Designing a Nanobody Against the Lys24–Arg36 Helix of an IS200-like Transposase Domain

The target is a transposase IS200-like domain-containing protein from Bacillota, and the binder is a nanobody. The structures and the outcomes below are all computed, not measured; wherever this document speaks of binding, it means a prediction from a model.

Residues are numbered sequentially along each chain as shown, not by an antibody numbering scheme.

Target sequence: MILPKGVTGYYYAEHDMPPTIDGKQFKQHCFSIMGRNNGQVFGSLEQQIAVNFFNAEVKVFNKHMHILLNVHYPFLAFASFVDFENIDFIDEPELMKQFSPFYKVLGREELIDPLIIKEGTGKIILENDNELNSAELNQIAYWKPKSVGEVIYNFWD

Starting nanobody sequence: QVQLVESGGGLVQPGGSLRLSCAASGFSLSNSYSSWVRQAPGEGFEWVSSIGDNGATEDGDSAKGRFTTSRDDAKNTLYLQMSNLQPEDTGVYYCATVDLDDPDFSAESWGQGTQVTVSS

Modelled complex:
């Protein structure tokens, strides 16, 4: 995929400030879709110190998982595990189908795609296809995320 | 204190109708996502229908064509109008609601339920 400008939430110039997605709508979709599947929604939508994604914890199909939504772009993903350092992305085809009318649902294979970062001549070059701004590239150089998914769903704040 | 109180259940013959009410206090239903959920004896919960903060409704398969969910914001009350009731509709009916402004998903509130019995 092409990483769009502002997906990380970082910018220097005010005109580069990315849009913000309504977390209330995400909460409602989570309850609606879990209701259809006789699942439960729990945990917290509150992004503690993180400003880059919403995280809904659910129990459905006898499994616990997380539904993640980037706060700037309608990029939705599923994970079996989320903590401050790691996200274990998964595919859940039935839920991916049900969320796809509202969000761009990202698959595990796409999200685990490695980041290719080169530091030649004292500046940062991200070889992955991207439209990231210089503030975002500086954050990537500092945090050195391993995959595309760790850029889209980050804890850098 | 957040509280939900269901009422309007009872015994009805097959083909009959009931109107369930859920009176809310301590918060506003107009900024909430609200649902009717039922449980037959010995079974898990089954989602019946829901209404969003904008008034848009969604119906489960068991409710389509027979049940109508509505909300009266002035009375802070959720309703379920049920028609053409059948014995398989027997169970305890709960209202469940979540404040869409509350970041805590586990803050979903449930009433104590109202019994619906469909029997000849």
């Amino acid at each position: 995929m092409i990483l769009p400008k502002g997906v990380t939430g970082y910018y220097y110039a005010e005109h580069d400030m990315p849009p913000t997605i309504d977390g209330k709508q995400f909460k409602q979709h989570c309850f609606s879709i879990m209701g259809r599947n006789n699942g439960q929604v729990f945990g917290s939508l509150e992004q503690q110190i993180a400003v880059n994604f919403f995280n809904a914890e659910v129990k459905v199909f006898n499994k616990h998982m997380h539904i993640l939504l980037n706060v700037h772009y309608p990029f939705l993903a599923f994970a079996s595990f989320v903590d401050f350092e790691n996200i274990d992305f998964i595919d859940e085809p039935e839920l991916m189908k049900q969320f796809s009318p509202f969000y761009k649902v990202l698959g595990r294979e796409e999200l685990i795609d490695p980041l290719i970062i080169k530091e030649g001549t004292g500046k940062i070059i991200l070889e992955n296809d991207n439209e990231l701004n210089s503030a975002e590239l500086n954050q990537i150089a500092y945090w050195k995320p391993k995959s595309v998914g760790e850029v889209i769903y980050n804890f850098w704040d | 204190q957040v509280q939900l109180v269901e009422s309007g259940g009872g015994l009805v013959q097959p083909g009959g109708s009931l109107r369930l009410s859920c009176a809310a206090s301590g918060f506003s239903l107009s900024n909430s996502y609200s649902s009717w959920v039922r449980q037959a004896p010995g079974e898990g919960f089954e989602w019946v229908s829901s209404i969003g903060d904008n008034g848009a409704t969604e119906d489960g398969d068991s409710a389509k064509g027979r049940f109508t969910t509505s909300r009266d914001d002035a009375k802070n009350t959720l309703y379920l109008q049920m028609s053409n009731l059948q014995p398989e509709d027997t169970g305890v009916y709960y209202c469940a609601t979540v404040d869409l402004d509350d970041p805590d998903f586990s803050a979903e509130s449930w009433g104590q339920g109202t019994q619906v019995t469909v029997s000849s």

The site poses a mixed chemical problem. One helix of the target presents the positive charges of Lys24, Lys27 and Arg36, the polar side chains of Gln28 and Ser32, and the aromatic ring of Phe31. Beside it lies a greasy patch that includes Val41, Phe42 and Ala56. A binder must answer charge with charge while also burying nonpolar surface. In the starting design, the binder's Glu58 pairs with target Arg36 and its Asp101 with target Lys24, while Phe105, in the long CDR3 loop, covers the greasy patch. Tyr33 in CDR1 and Val98 in CDR3 both rest against target Phe31.

Step 1. The substitutions are Val98→Glu and Asp99→Tyr, both in CDR3. The variant is predicted to bind much more weakly, so the starting design remains the incumbent. Val98 packs on the target's Lys27 and Phe31, and Asp99 makes a backbone hydrogen bond to Lys27. The model finds no reliable placement for the variant, so its new contacts cannot be read. One plausible factor is that Glu98 puts a charge where a small nonpolar side chain had met Phe31.

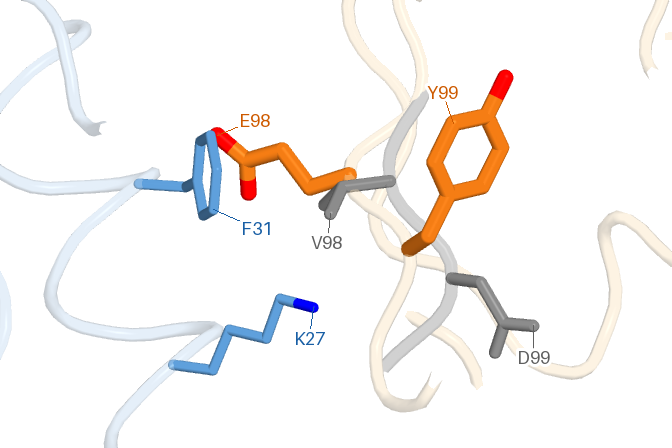
Val98→Glu and Asp99→Tyr laid onto the incumbent's pose, with the old side chains gray, the new ones orange, and the target's Lys27 and Phe31 blue. The close-ups each come from a single predicted structure, whose polar contacts are dashed; a bond that most other predictions lack is treated as absent in the text.

Step 2. Phe105→Tyr is paired with Ser106→Pro, and a large predicted loss follows; the incumbent stands. Phe105 packs on the target's Lys27, Phe31, Val41, Phe42, Leu45 and Ala56, and its backbone bonds to that of Gly43. Ser106 makes only slight contact with Phe42 and Gly43. The variant's pose is too uncertain to interpret. Tyrosine keeps the ring but adds a polar hydroxyl, which may suit this greasy surface poorly; the proline could equally be at fault.

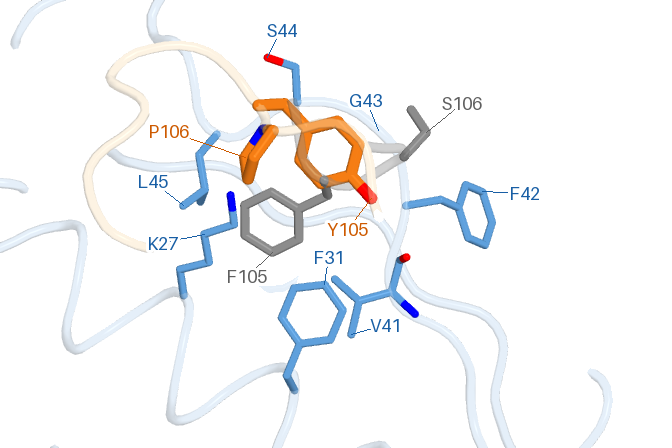
Phe105→Tyr and Ser106→Pro laid onto the incumbent's pose, near the target's Lys27, Phe31, Val41, Phe42, Gly43, Ser44 and Leu45.

Step 3. Here Tyr33→Ser in CDR1 joins Pro103→Ile in CDR3. Predicted binding is far weaker, and nothing is carried forward. Tyr33 packs on the target's Gln28, Phe31 and Ser32; Pro103 makes backbone hydrogen bonds to Ser44 and Leu45 and packs on Glu46. No dependable pose is available for the pair. Serine is much smaller than tyrosine and has no ring, so lost cover over Phe31 is a likely contributor, though the two changes are not separated.

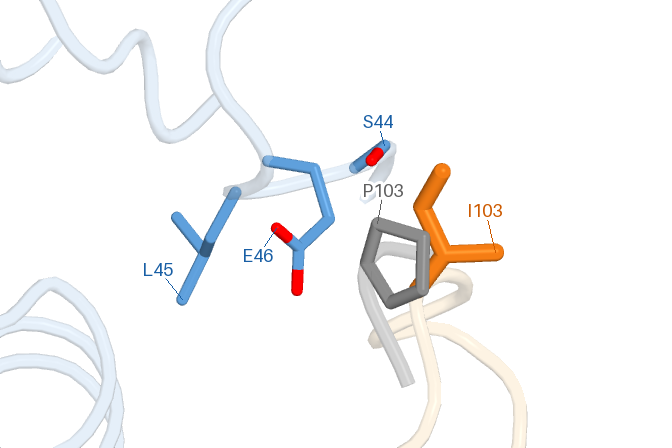
Pro103→Ile beside the target's Ser44, Leu45 and Glu46.

Step 4. With Asp104→Ser and Phe105→Asn, the design is predicted to bind much more weakly than the incumbent, which is kept. Asp104 only grazes the target's Lys27, Gly43 and Ser44, whereas Phe105 has the broad nonpolar contact described in step 2. The model does not settle on a pose for the variant. Asparagine is smaller, polar and not aromatic, so it probably cannot replace the phenylalanine's packing.

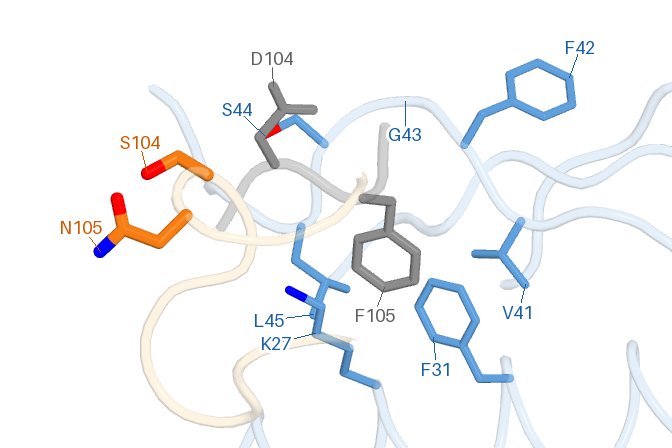
Asp104→Ser and Phe105→Asn laid onto the incumbent's pose, near the target's Lys27, Phe31, Val41, Phe42, Gly43, Ser44 and Leu45.

Step 5. Val98→Tyr and Phe105→Pro are tried together. The prediction is a large loss, and the incumbent is unchanged. Both original residues touch the target's Lys27 and Phe31, and Phe105 reaches on to Val41, Phe42, Leu45 and Ala56. The new arrangement cannot be trusted in detail. Proline is nonpolar but lacks an aromatic ring, which suggests that greasiness alone may not be enough at position 105.

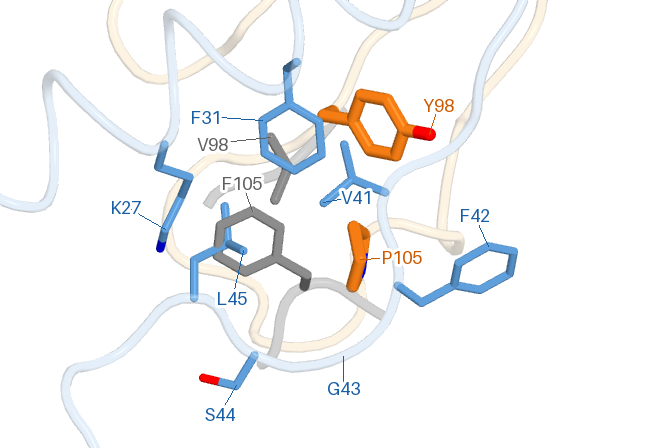
Val98→Tyr and Phe105→Pro near the target's Lys27, Phe31, Val41, Phe42, Gly43, Ser44 and Leu45.

Step 6. The pair is Leu100→Asp with Phe105→His, and it is predicted to bind far more weakly; the incumbent holds its place. Leu100 packs on the target's Lys24, Lys27 and Gln28. An acid facing two lysines looks attractive on charge grounds, yet the combination fails in the prediction and yields no clear pose. Histidine is aromatic but more polar than phenylalanine, which may count against it on the nonpolar patch.

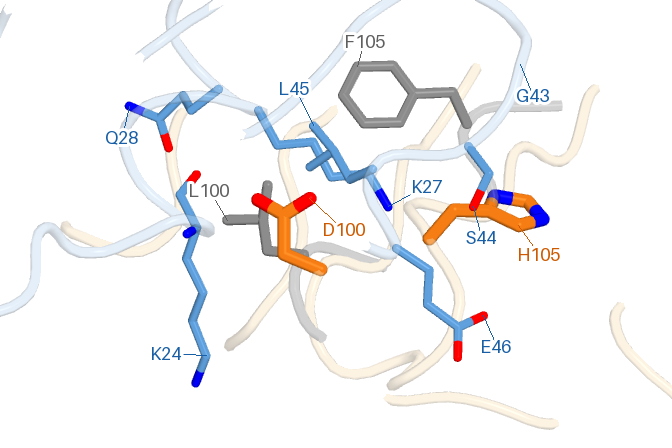
Leu100→Asp and Phe105→His laid onto the incumbent's pose, near the target's Lys24, Lys27, Gln28, Gly43, Ser44, Leu45 and Glu46.

Step 7. Leu100→Met and Pro103→Asn bring a plain predicted loss, and neither is retained. Leu100 lies over the target's Lys24, Lys27 and Gln28, while Pro103 has its backbone bonds to Ser44 and Leu45 and its packing on Glu46. The variant's contacts remain unresolved. Methionine is also nonpolar and similar in size to leucine, so the exchange of proline for polar asparagine may be the more disruptive half, but this pair cannot prove it.

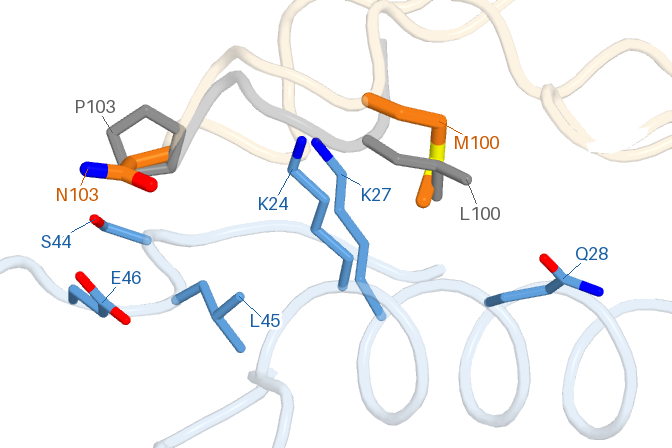
Leu100→Met and Pro103→Asn near the target's Lys24, Lys27, Gln28, Ser44, Leu45 and Glu46.

Step 8. Leu100→Glu is combined with Phe105→Tyr. Once more the predicted loss is large, and the incumbent survives. Glutamate could in principle attract the target's Lys24 and Lys27, but the model offers no convincing pose in which to see this. Leucine's nonpolar packing against the lysines' carbon chains and Gln28 may be worth more than an added charge, although the change at Phe105 clouds the comparison.

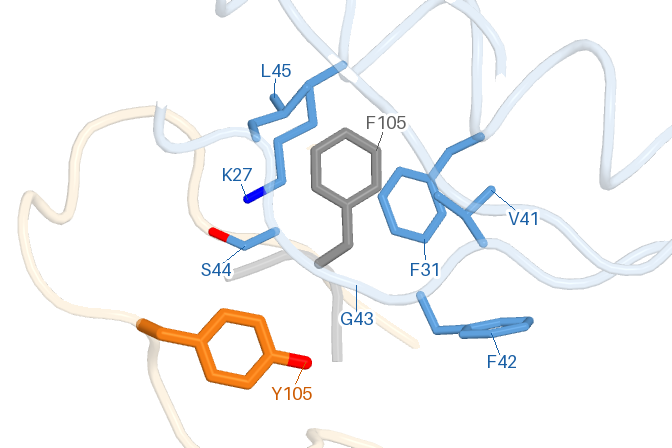
Phe105→Tyr laid onto the incumbent's pose, near the target's Lys27, Phe31, Val41, Phe42, Gly43, Ser44 and Leu45.

Step 9. The substitutions are Tyr33→Phe in CDR1 and Ser106→Ala in CDR3. The variant is predicted to bind more tightly, a plain gain, and with both changes it becomes the incumbent. Phe33 packs on the same target residues as Tyr33 did: Gln28, Phe31 and Ser32. Ala106 still brushes Gly43 but no longer Phe42. Each change removes a hydroxyl, which may lower the cost of burying these positions; their separate shares are unknown.

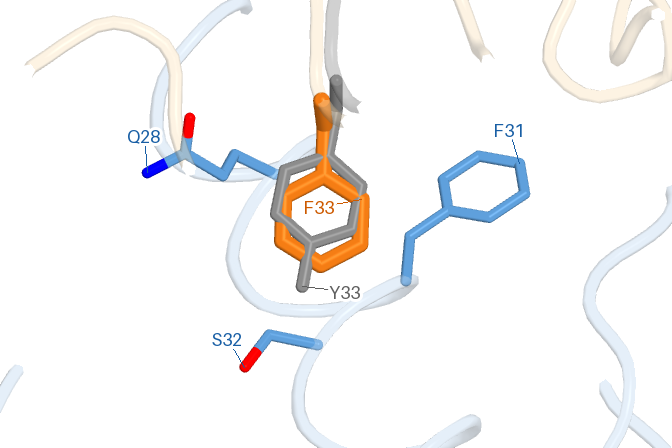
Tyr33→Phe beside the target's Gln28, Phe31 and Ser32.

Step 10. Glu58→Thr in CDR2 and Glu108→Val in CDR3 are made on the new incumbent. A large predicted loss results, and both glutamates stay. Glu58 forms a hydrogen bond to the target's Ser32 and a salt bridge with Arg36; Glu108 packs on Phe31. The variant has no pose firm enough to examine. Threonine carries no charge and so cannot form the salt bridge with Arg36, a probable part of the loss.

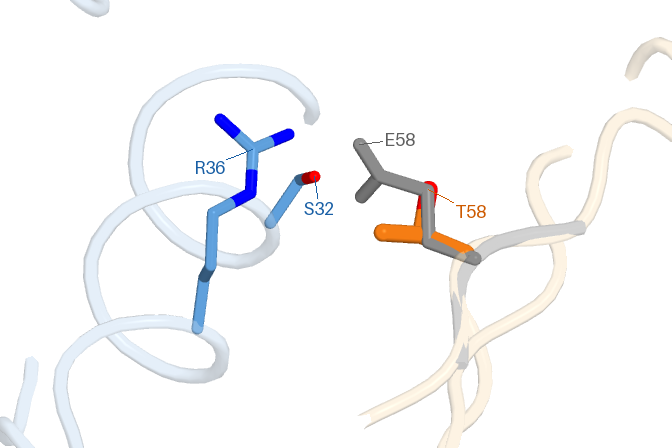
Glu58→Thr laid onto the incumbent's pose, near the target's Ser32 and Arg36.

Step 11. Gly52→Phe and Asp53→Glu, neighbors in CDR2, give a large predicted gain and are both carried forward. Before, each residue made only marginal contact with the target's Gln28. Now Phe52 packs on Gln28 and Ser32, and Glu53 makes a backbone hydrogen bond to Gln28. Elsewhere, Trp47 gives up a backbone hydrogen bond to Asn38. The large new side chain at position 52 probably helps by covering more of the helix, but the pair shares the credit.

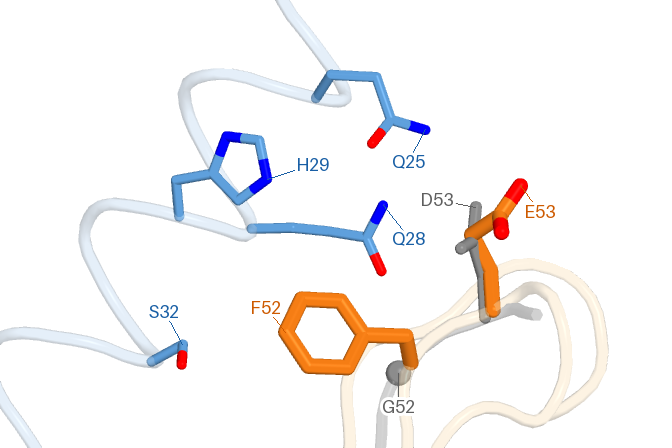
Gly52→Phe and Asp53→Glu near the target's Gln25, Gln28, His29 and Ser32.

Step 12. Ser32→Asn in CDR1 accompanies Phe105→His. This variant is predicted to bind much more weakly, leaving the incumbent in place. The binder's Ser32 barely reaches the target's Gln28. Phe105, in the current incumbent, packs on Phe26, Lys27, Cys30, Val41 and Ala56. The variant's own contacts are not reliably modeled. As in step 6, histidine's greater polarity is a reasonable suspect on this mostly nonpolar surface.

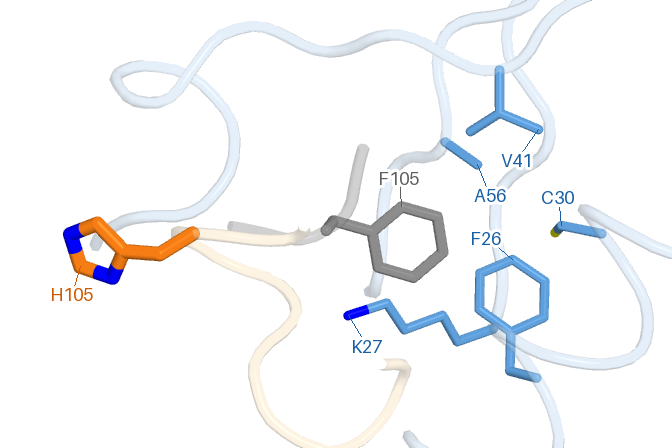
Phe105→His laid onto the incumbent's pose, near the target's Phe26, Lys27, Cys30, Val41 and Ala56.

Step 13. Val98→Ser and Asp102→Leu produce a plain predicted loss, so the incumbent is retained. This time the contacts are legible. Ser98 gains a hydrogen bond to the target's Lys27 and still packs on Phe31, while Leu102 keeps the backbone hydrogen bond to Lys27. Pro103 gains contacts with Leu45 and Glu46, but Phe105 loses Phe26 and Ala106 loses Phe42. The weaker nonpolar packing may outweigh the added polar contacts.

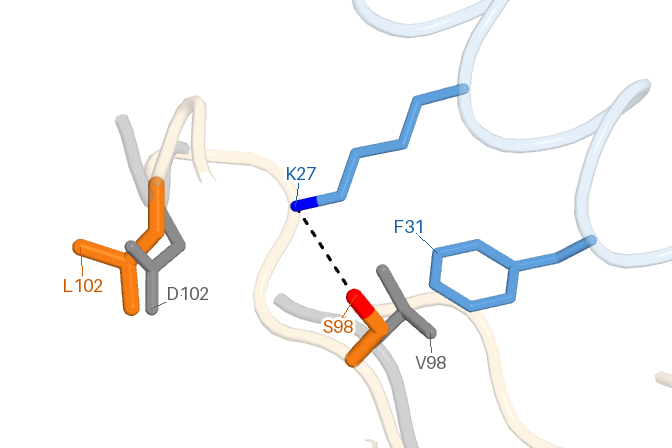
Val98→Ser and Asp102→Leu near the target's Lys27 and Phe31.

Step 14. Glu53→Gly and Asp104→Ser are predicted to cost a great deal of affinity, and the incumbent is kept. Yet the listed contacts do not change: position 53 keeps its backbone hydrogen bond to the target's Gln28, and position 104 keeps its own to Lys27. The contacts therefore do not explain the loss. Both substitutions remove a negative charge near a positively charged helix, which may matter.

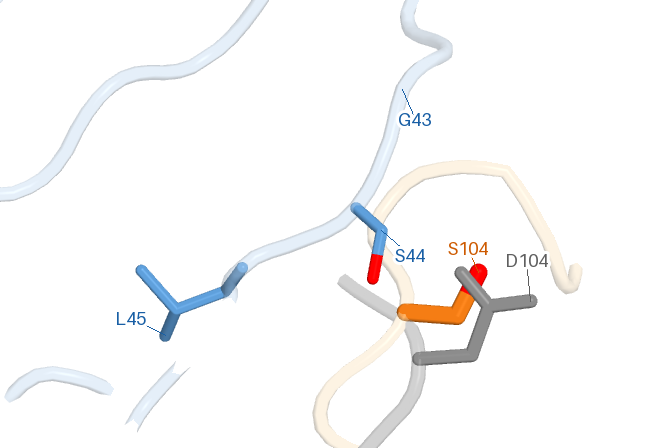
Asp104→Ser near the target's Gly43, Ser44 and Leu45.

Step 15. Phe33→Tyr, which restores the original residue, is paired with Val98→Thr. Predicted binding is plainly weaker, and the incumbent is not replaced. Tyr33 packs on the same Gln28, Phe31 and Ser32 of the target as Phe33 does. Thr98 keeps Phe31 but loses its packing on Lys27, while Phe105 gains contact with Ser44. Both changes add a hydroxyl to a packed position, a possible shared reason for the loss.

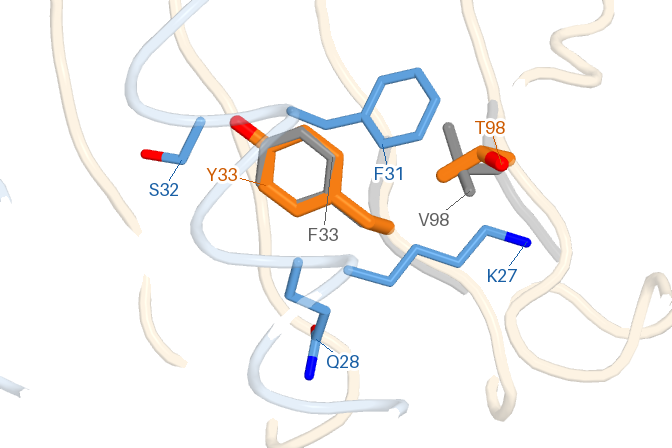
Phe33→Tyr and Val98→Thr near the target's Lys27, Gln28, Phe31 and Ser32.

The overall best is the design reached in step 11, which carries Tyr33→Phe, Gly52→Phe, Asp53→Glu and Ser106→Ala. It is predicted to bind far more tightly than the starting design, and its modeled interface is confident.

Final nanobody sequence: QVQLVESGGGLVQPGGSLRLSCAASGFSLSNSFSSWVRQAPGEGFEWVSSIFENGATEDGDSAKGRFTTSRDDAKNTLYLQMSNLQPEDTGVYYCATVDLDDPDFAAESWGQGTQVTVSS

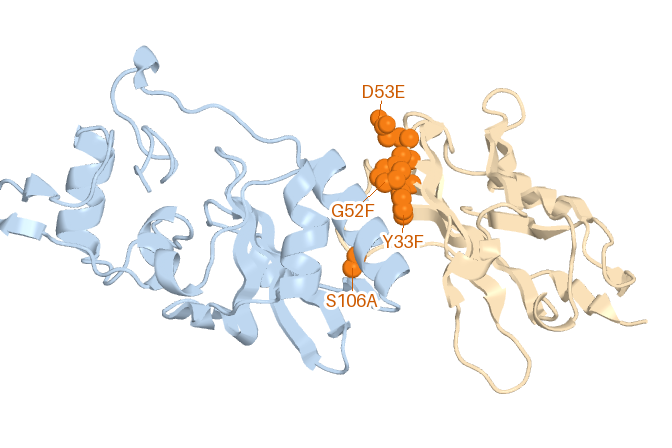
The whole final complex, with the target pale blue, the binder pale orange, and the side chains that differ from the start shown as orange spheres.

What this target wants, as far as the predictions show, is a nonpolar core framed by acids. At position 105 they favor phenylalanine: tyrosine, histidine, asparagine and proline all appear in much weaker variants, though always beside a second change. Position 98, against Lys27 and Phe31, favors valine over glutamate, tyrosine, serine and threonine, with the same caution. Position 100 favors leucine over Lys24, Lys27 and Gln28; acids there fared badly, but only alongside changes at 105.

On the helix face formed by Gln28, Phe31 and Ser32, the predictions favor aromatic side chains at positions 33 and 52. Phenylalanine at 33 appears in the stronger designs, although no step tests it alone against tyrosine. Around this core, acids suit the positive charges: Glu58 for Arg36 and Asp101 for Lys24, the latter never varied. Glu53 and Asp104 also seem worth keeping, for reasons the contacts leave open. The predictions advise against placing polar groups in the nonpolar core, stripping acids from its rim, or disturbing Pro103, whose replacements came only in weaker pairs.